# A nanobody against a Salmonella DUF1311 protein

The binder covers a helical face of the DUF1311 domain-containing protein from Salmonella enterica, where a small hydrophobic patch lies among acidic and basic side chains.

Target sequence: MKKALILCLMFSFSSMADQYSACIDKSDGVTSNIRDCDVQEMERLDHLLNKAYKHIINELKQNEQPEQVNRLKEAQRAWLKYRDANCGFIYSETGGTIDLLNGDGCIIEMTKDRAKQLEEFAEQYD

Starting nanobody, 126 residues: QVQLQESGGGLVQAGGSLTLSCAVSGLTLSDYAAGWFRQAPGKEREFVAAISRSGFIAYYTDSVKGRFTISRDNAKNTVFLQMNSLKPEDTAVYYCAAFEGSFLSLIRGGVDDAYWGQGTQVTVSS

Computed backbone of the complex, before any changes:
């Protein structure tokens, strides 16, 4: 990977992290503005998760491990079902508007944790 | 064979309401995230709304927040879009989609590996 490509990746990565913090700062505590920031962060984390997931799937296919491909697909499907149900419970906890922010936090944290786990699995292949 | 069939489109006066339905066959909808997209003449297809597989988490594009409600009935294998306070700018072909991955991917738009319906025309006259 050339130095210019590395600088672009580092620059883009730093800009995205600053983007969430800056977005929250500009929200002025207004729930709808905070939720817009949360969606941007969820989308960033979902992308990272899918990148790691696809990397593992591709490596397993190249190594001719179709049963491991199926096991990871099943694990990911189960995890998605669990995250959506778990955070859905939080989105309904009080019936008030705070539930929206707490639920967003649940999605963000669970997606972040899964992305990290998949990135760690992906490291096994290089 | 997976099929998604939209219905409920038509001609409506500004300020009016329509309910779109998307009947799904060939898959168990409760295993899928779902969404609605629209395409106006001469424009790219755009995200309208997404809903988690449990039905508890929903997201909307800014221009429809407070006017549109996405819902699902997993027992009937059907997705809905309630459209209220319609504006001429809402005129488009509306497509439903079902996606095996995260509903967060639908929010980003352009999910090519989703299952798509044929579309239903909504025309809002001024």

Every structure and binding outcome here comes from prediction, with nothing measured. Numbering runs sequentially along each chain and follows no antibody scheme. Each step applies a few swaps to the parent sequence, meaning the best design so far.

At the start, the binder's CDR2 reaches target K81, D84, G88 and Y91, as well as V39 and M42. Its CDR3 meets the target helix around D46 and also reaches target R77, R83 and D84.

## CDR2 and the middle of CDR3

Step 1. In this model, R53S + I57Y + F103G appears to leave the binder far worse at binding. In the parent, binder R53 forms a salt bridge with target D84, I57 rests on target G88 and Y91, and F103 lies against target D84. The variant cannot be placed reliably, so there are no new contacts to interpret. The parent stays.

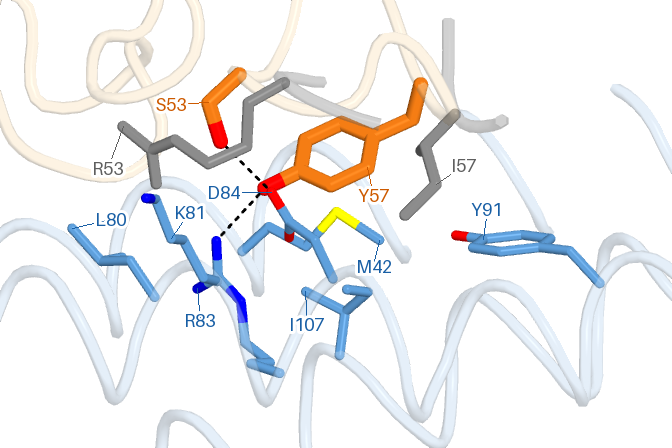
I57Y and R53S, with old side chains in gray, new ones in orange, and target residues including K81, D84 and Y91 in blue. Here and below, any dashes link polar atoms that lie close in one sampled model; a bond that most other predictions lack is treated as absent in the text.

Step 2. The L104F + G110D variant is predicted to bind far more strongly than the parent. In CDR3, L104 touches target M42 and D46, while F104 extends to V39 and E43 too. Binder D110 grazes target K54, where glycine has no stable contact. The pose shifts: binder D31 gains target K81 and binder F56 gains target R35 and Y91, while some other CDR2 packing goes. The larger ring plausibly covers the hydrophobic patch better, although the swaps are not separated. Both carry forward.

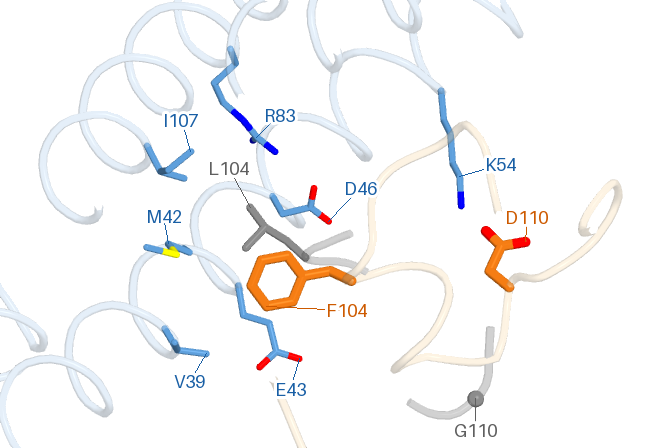
L104F and G110D with target V39, M42, E43, D46 and K54.

Step 3. Per the model, binding after R53L + I57T + G101H moves sharply downward. Binder L53 lies against target K81 and D84 but cannot form arginine's salt bridge. T57 trades packing against target M42 and Y91 for a hydrogen bond to Y91, and H101 in CDR3 stays as marginal as the glycine. The lost charge pair and packing are likely costs, and the swaps are dropped.

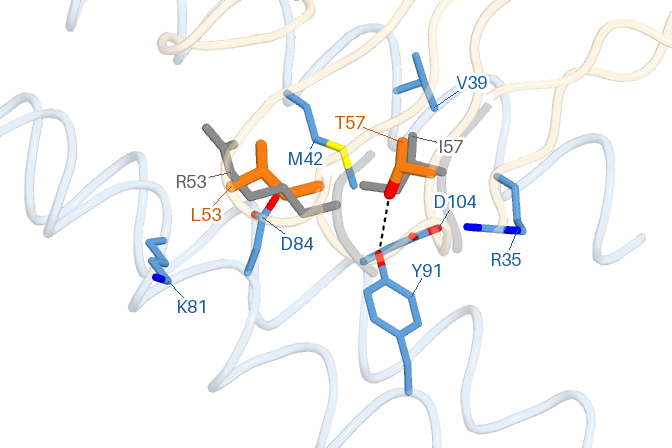
I57T and R53L beside target M42, K81, D84 and Y91.

Step 4. S54L + F104L appears to leave modelled binding much weaker. Binder position 54 only brushes the target with either side chain. L104 no longer reaches target V39, and binder S102 loses its hydrogen bond to target D46. This suggests that the ring helps seat the loop. The parent stands.

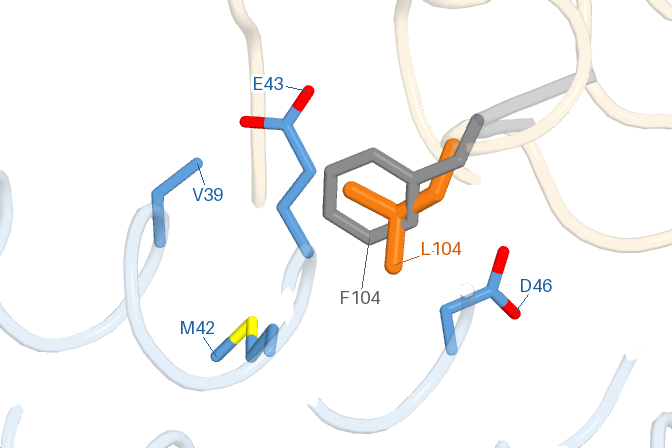
F104L against target V39, M42, E43 and D46.

Step 5. The R53S + I57Y + F104L variant seems, in prediction, to bind far less strongly than the parent. Binder S53 lets go of target D84, and L104 gives up target V39 and E43. In a shifted pose, binder Y57 leaves target M42 and hydrogen bonds to the backbone of target D84 and G88. These new bonds apparently cannot offset the losses, and nothing is kept.

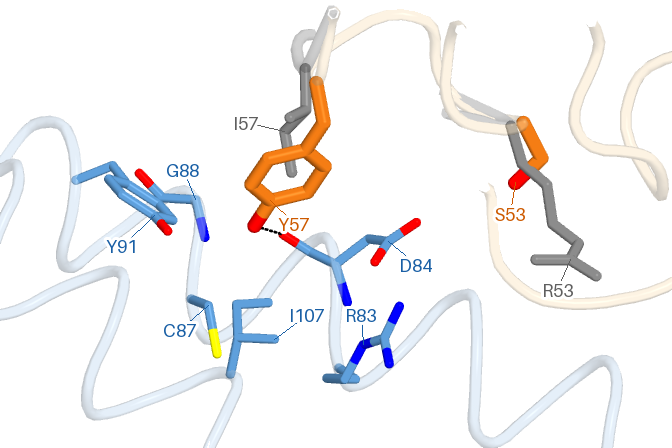
I57Y and R53S near target D84, G88 and Y91, with the old binder laid onto the new pose.

## Around target R77, K81 and Y91

Step 6. Computed binding after A33S + R53S + E100Q falls steeply. Binder S53 keeps a hydrogen bond to target D84 in place of a salt bridge, and Q100 loses the glutamate's hold on target R77. Position 33 in CDR1 makes no stable contact either way. Neutral side chains seem poor substitutes for these charges, so the parent remains.

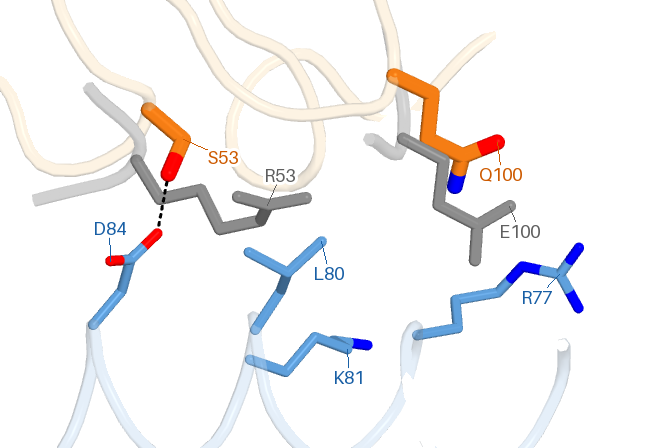
R53S and E100Q with target R77, L80, K81 and D84.

Step 7. In this model, E100Q + F104L leaves the binder far worse at binding. Binder Q100 still lies against target R77, but without the salt bridge. L104 again misses target V39, and the bond from binder S102 to target D46 disappears. Either swap could be responsible, and neither is kept.

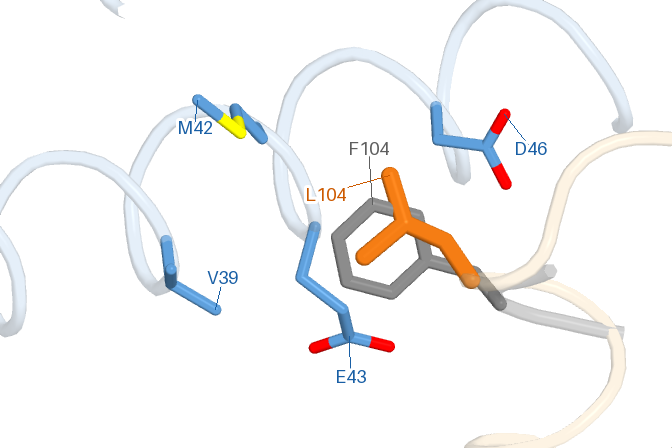
F104L beside target V39, M42, E43 and D46.

Step 8. The D31Y + F56M + E100D variant is expected to bind less strongly than the parent. Binder Y31 keeps the contact with target K81, and M56 keeps both the backbone hydrogen bond to target R35 and the packing against Y91. Binder D100 even bridges to target K81 as well as R77. The contacts do not explain the decline, and the parent is unchanged.

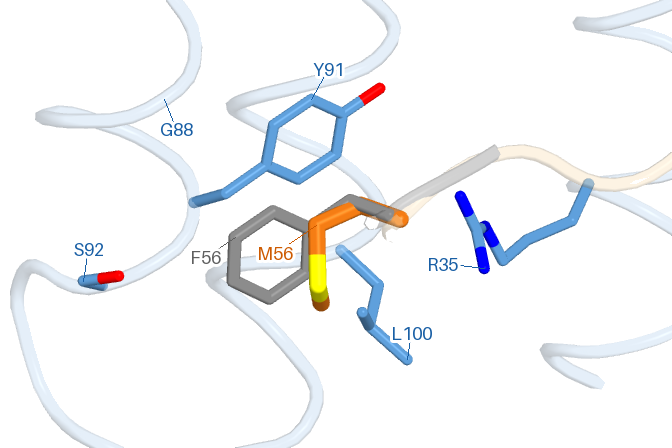
F56M among target R35, G88, Y91, S92 and L100.

Step 9. Per the model, binding after I57V + I107V moves upward. Each swap trims one carbon. Binder V57 keeps target M42 but leaves Y91, while V107 grazes target E43, where isoleucine has no stable contact. Elsewhere, binder D113 gains a salt bridge with target K73, so the benefit may be indirect. This becomes the parent sequence.

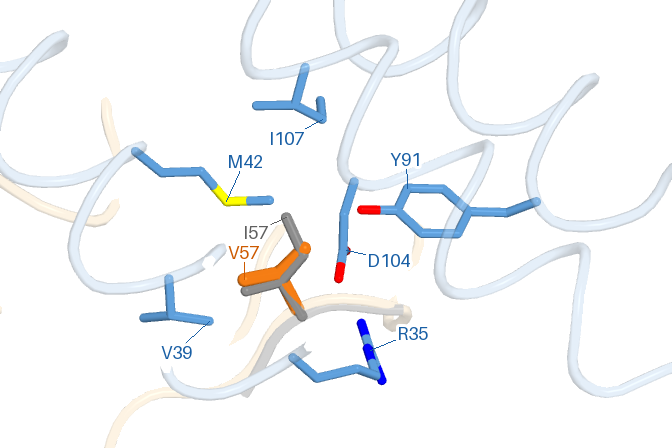
I57V near target V39, M42 and Y91.

## The target's D46 helix and nearby charges

Step 10. Y59A + F104L appears to weaken modelled binding. In CDR2, Y59 lies across target V39 and E43, whereas alanine hardly reaches V39. Binder L104 also withdraws from that valine, and D113 loses its bridges to target K73 and R77. Uncovering the valine probably contributes, and both swaps are discarded.

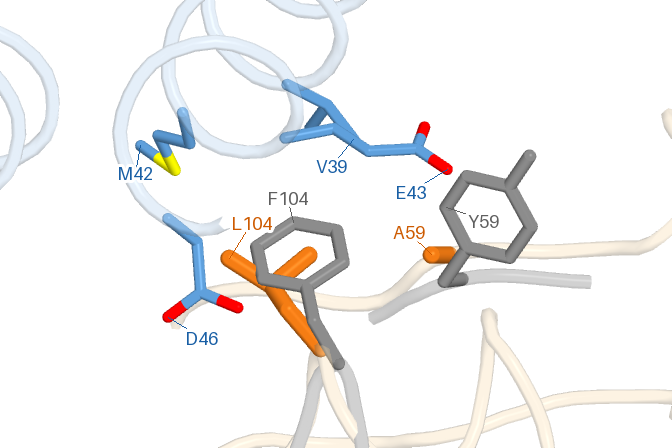
F104L and Y59A with target V39, M42, E43 and D46.

Step 11. The E100P + R108G + D113E variant is predicted to bind less strongly than the parent. Binder P100 touches target R77 without pairing with its charge, and G108 gives up arginine's bridge to target D46. E113 preserves the bridges to target K73 and R77. The missing charge pairs are the likelier cause, and the parent stays.

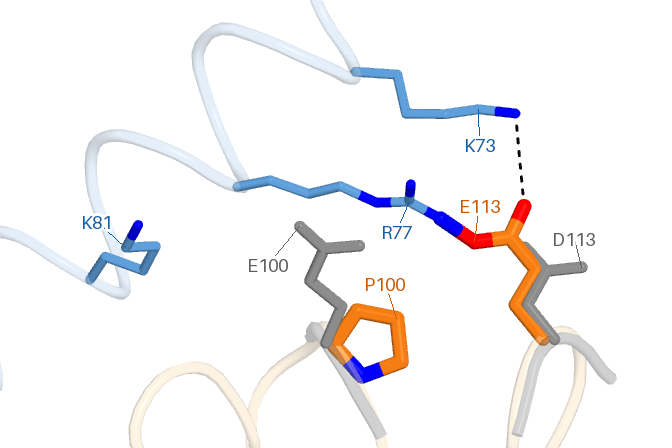
E100P and D113E facing target K73, R77 and K81.

Step 12. Computed binding after R53K + D110N drops a long way. Binder K53 remains positive yet loses target K81 and D84, and N110 loses the bridge to target K54. The pose shifts, with binder R108 switching from target D46 to E43. Arginine's reach and broad hydrogen bonding group may matter at 53 beyond charge alone. Neither swap is retained.

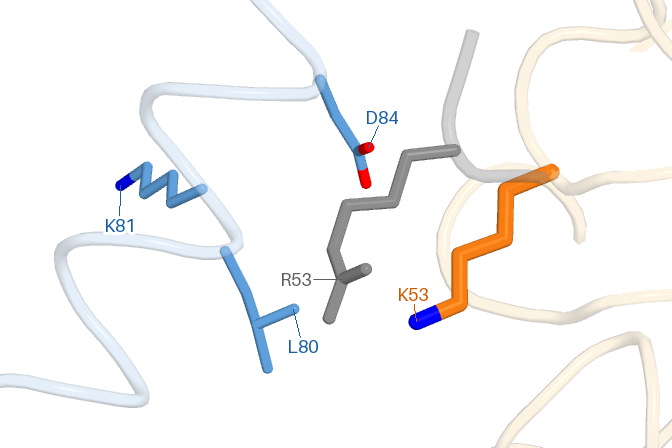
R53K beside target L80, K81 and D84.

Step 13. In this model, R108N + D110Y leaves the binder worse at binding. The parent's R108 and D110 pair with target D46 and K54, respectively. N108 merely brushes target E43, and Y110 finds no lasting partner. This stretch of CDR3 seems to need complementary charges, and the parent stands.

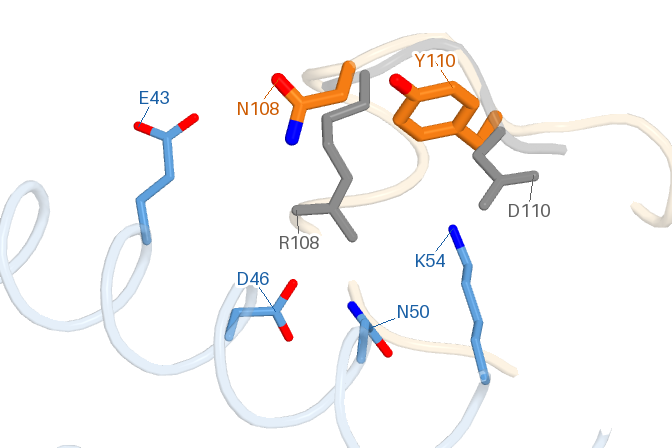
R108N and D110Y with target E43, D46, N50 and K54.

Step 14. The F104L + R108N variant is expected to bind far less strongly than the parent. Binder L104 loses target V39 and E43, N108 loses target D46, and D113 parts from target K73. Weakening packing and charge pairing on the same helix may account for the large drop. The variant is set aside.

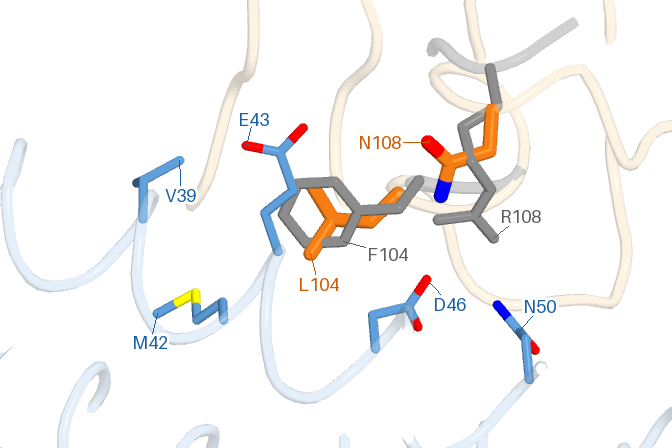
F104L and R108N along target V39, M42, E43, D46 and N50.

## Around target L80 and D84

Step 15. Per the model, binding after V57I + S102Y moves far downward. In the parent, binder V57 touches target M42, while S102 hydrogen bonds to target D46 and sits against L80. The variant has no dependable pose. Since earlier parents dock with I57, crowding by the tyrosine is the more plausible cause. Neither swap carries forward.

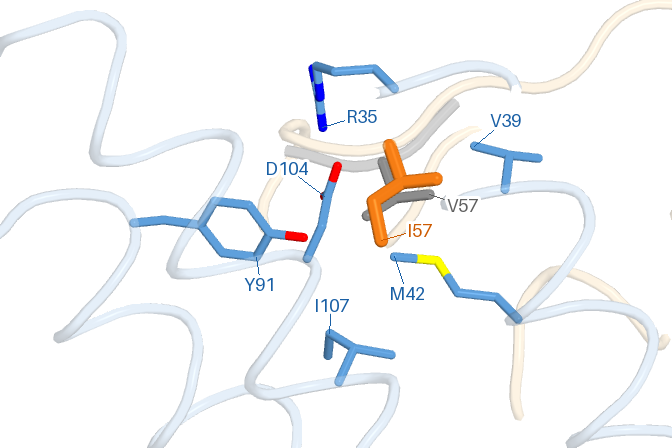
V57I near target V39, M42 and Y91.

Step 16. Y59L + S102D appears to leave predicted binding weaker. Binder L59 keeps target V39 but loses E43. D102 gains a salt bridge with target R83, but puts a negative charge beside target D46, where serine offers a hydrogen bond. Repulsion may outweigh the new pairing, and the parent remains.

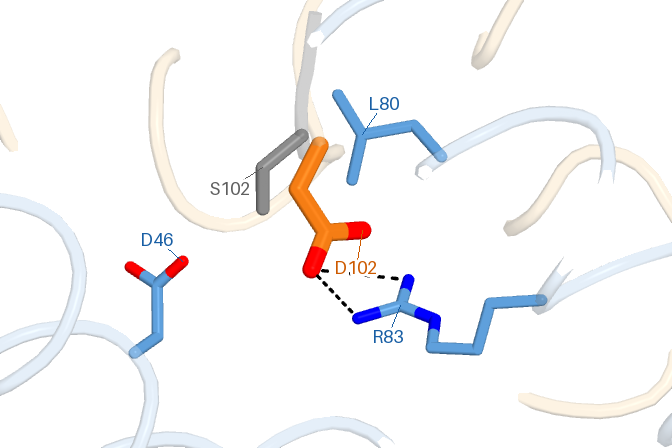
S102D among target D46, L80 and R83.

Step 17. The R53S + S102N variant seems, as modelled, to bind less strongly than the parent. Binder N102 preserves serine's contacts with target D46 and L80, but S53 loses the bridge to target D84 and the packing against K81. Binder D31, E100 and F104 also lose some packing. The contacts point more toward position 53, and both swaps are dropped.

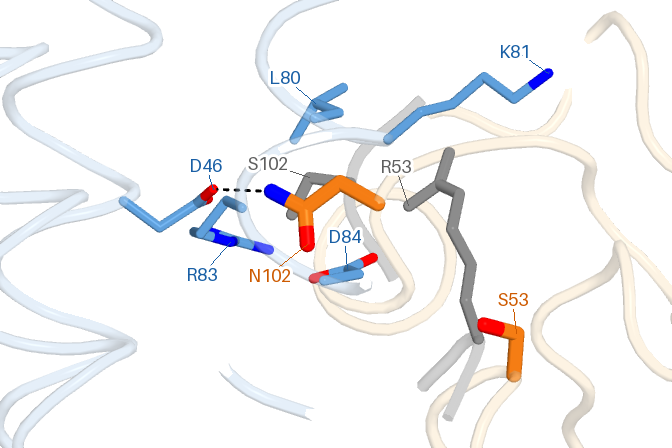
S102N and R53S with target D46, L80, K81 and D84.

Step 18. Computed binding after A34M + S54N + A58T moves upward. Binder S54 only skims target D84 and Y91, whereas N54 hydrogen bonds to the backbone of target D84 and rests on G88 and Y91. Binder positions 34 and 58 make no stable contact before or after. The longer amide is the visible explanation, though the other swaps could shape the loops. All three are kept.

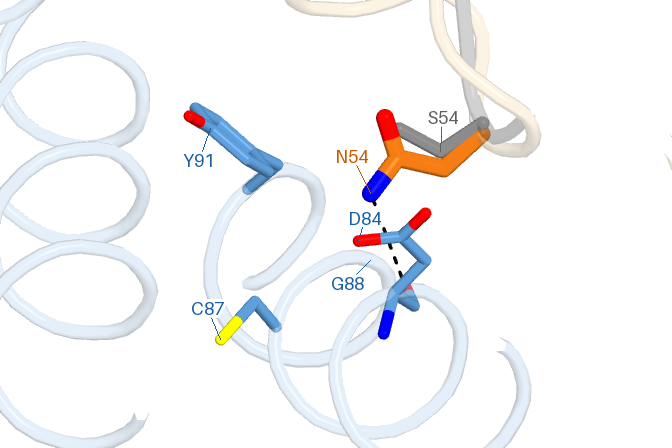
S54N beside target D84, C87, G88 and Y91.

## The whole interface

The best design comes from step 18 and carries A34M + S54N + I57V + A58T + L104F + I107V + G110D. It is predicted to bind far better than the start, with a confidently modelled interface.

Final sequence: QVQLQESGGGLVQAGGSLTLSCAVSGLTLSDYAMGWFRQAPGKEREFVAAISRNGFVTYYTDSVKGRFTISRDNAKNTVFLQMNSLKPEDTAVYYCAAFEGSFFSLVRGDVDDAYWGQGTQVTVSS

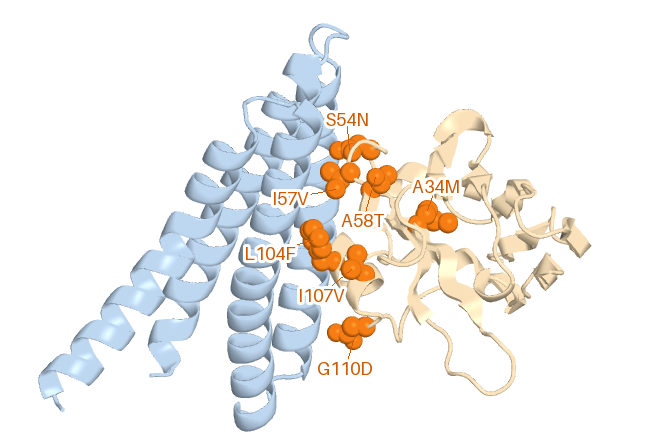
The final complex, with the target pale blue, the binder pale orange and side chains that differ from the start as orange spheres.

Because every step combines swaps, preferences at single positions are inferences. The predictions favor a hydrophobic center, with binder F104 over target V39 and M42, flanked by an aromatic Y59 and a compact V57. Binder F56 and the amide of N54 cover target Y91, and a small, neutral S102 hydrogen bonds to target D46.

Around that center, they favor matched charges: binder R53 with target D84, R108 with target D46, E100 with target R77 and K81, D110 with target K54, and D113 with target K73 and R77. They disfavor designs that shrink binder F104 to leucine, replace R53 even with lysine, neutralize positions 100, 108 or 110, or put a bulky or acidic side chain at 102.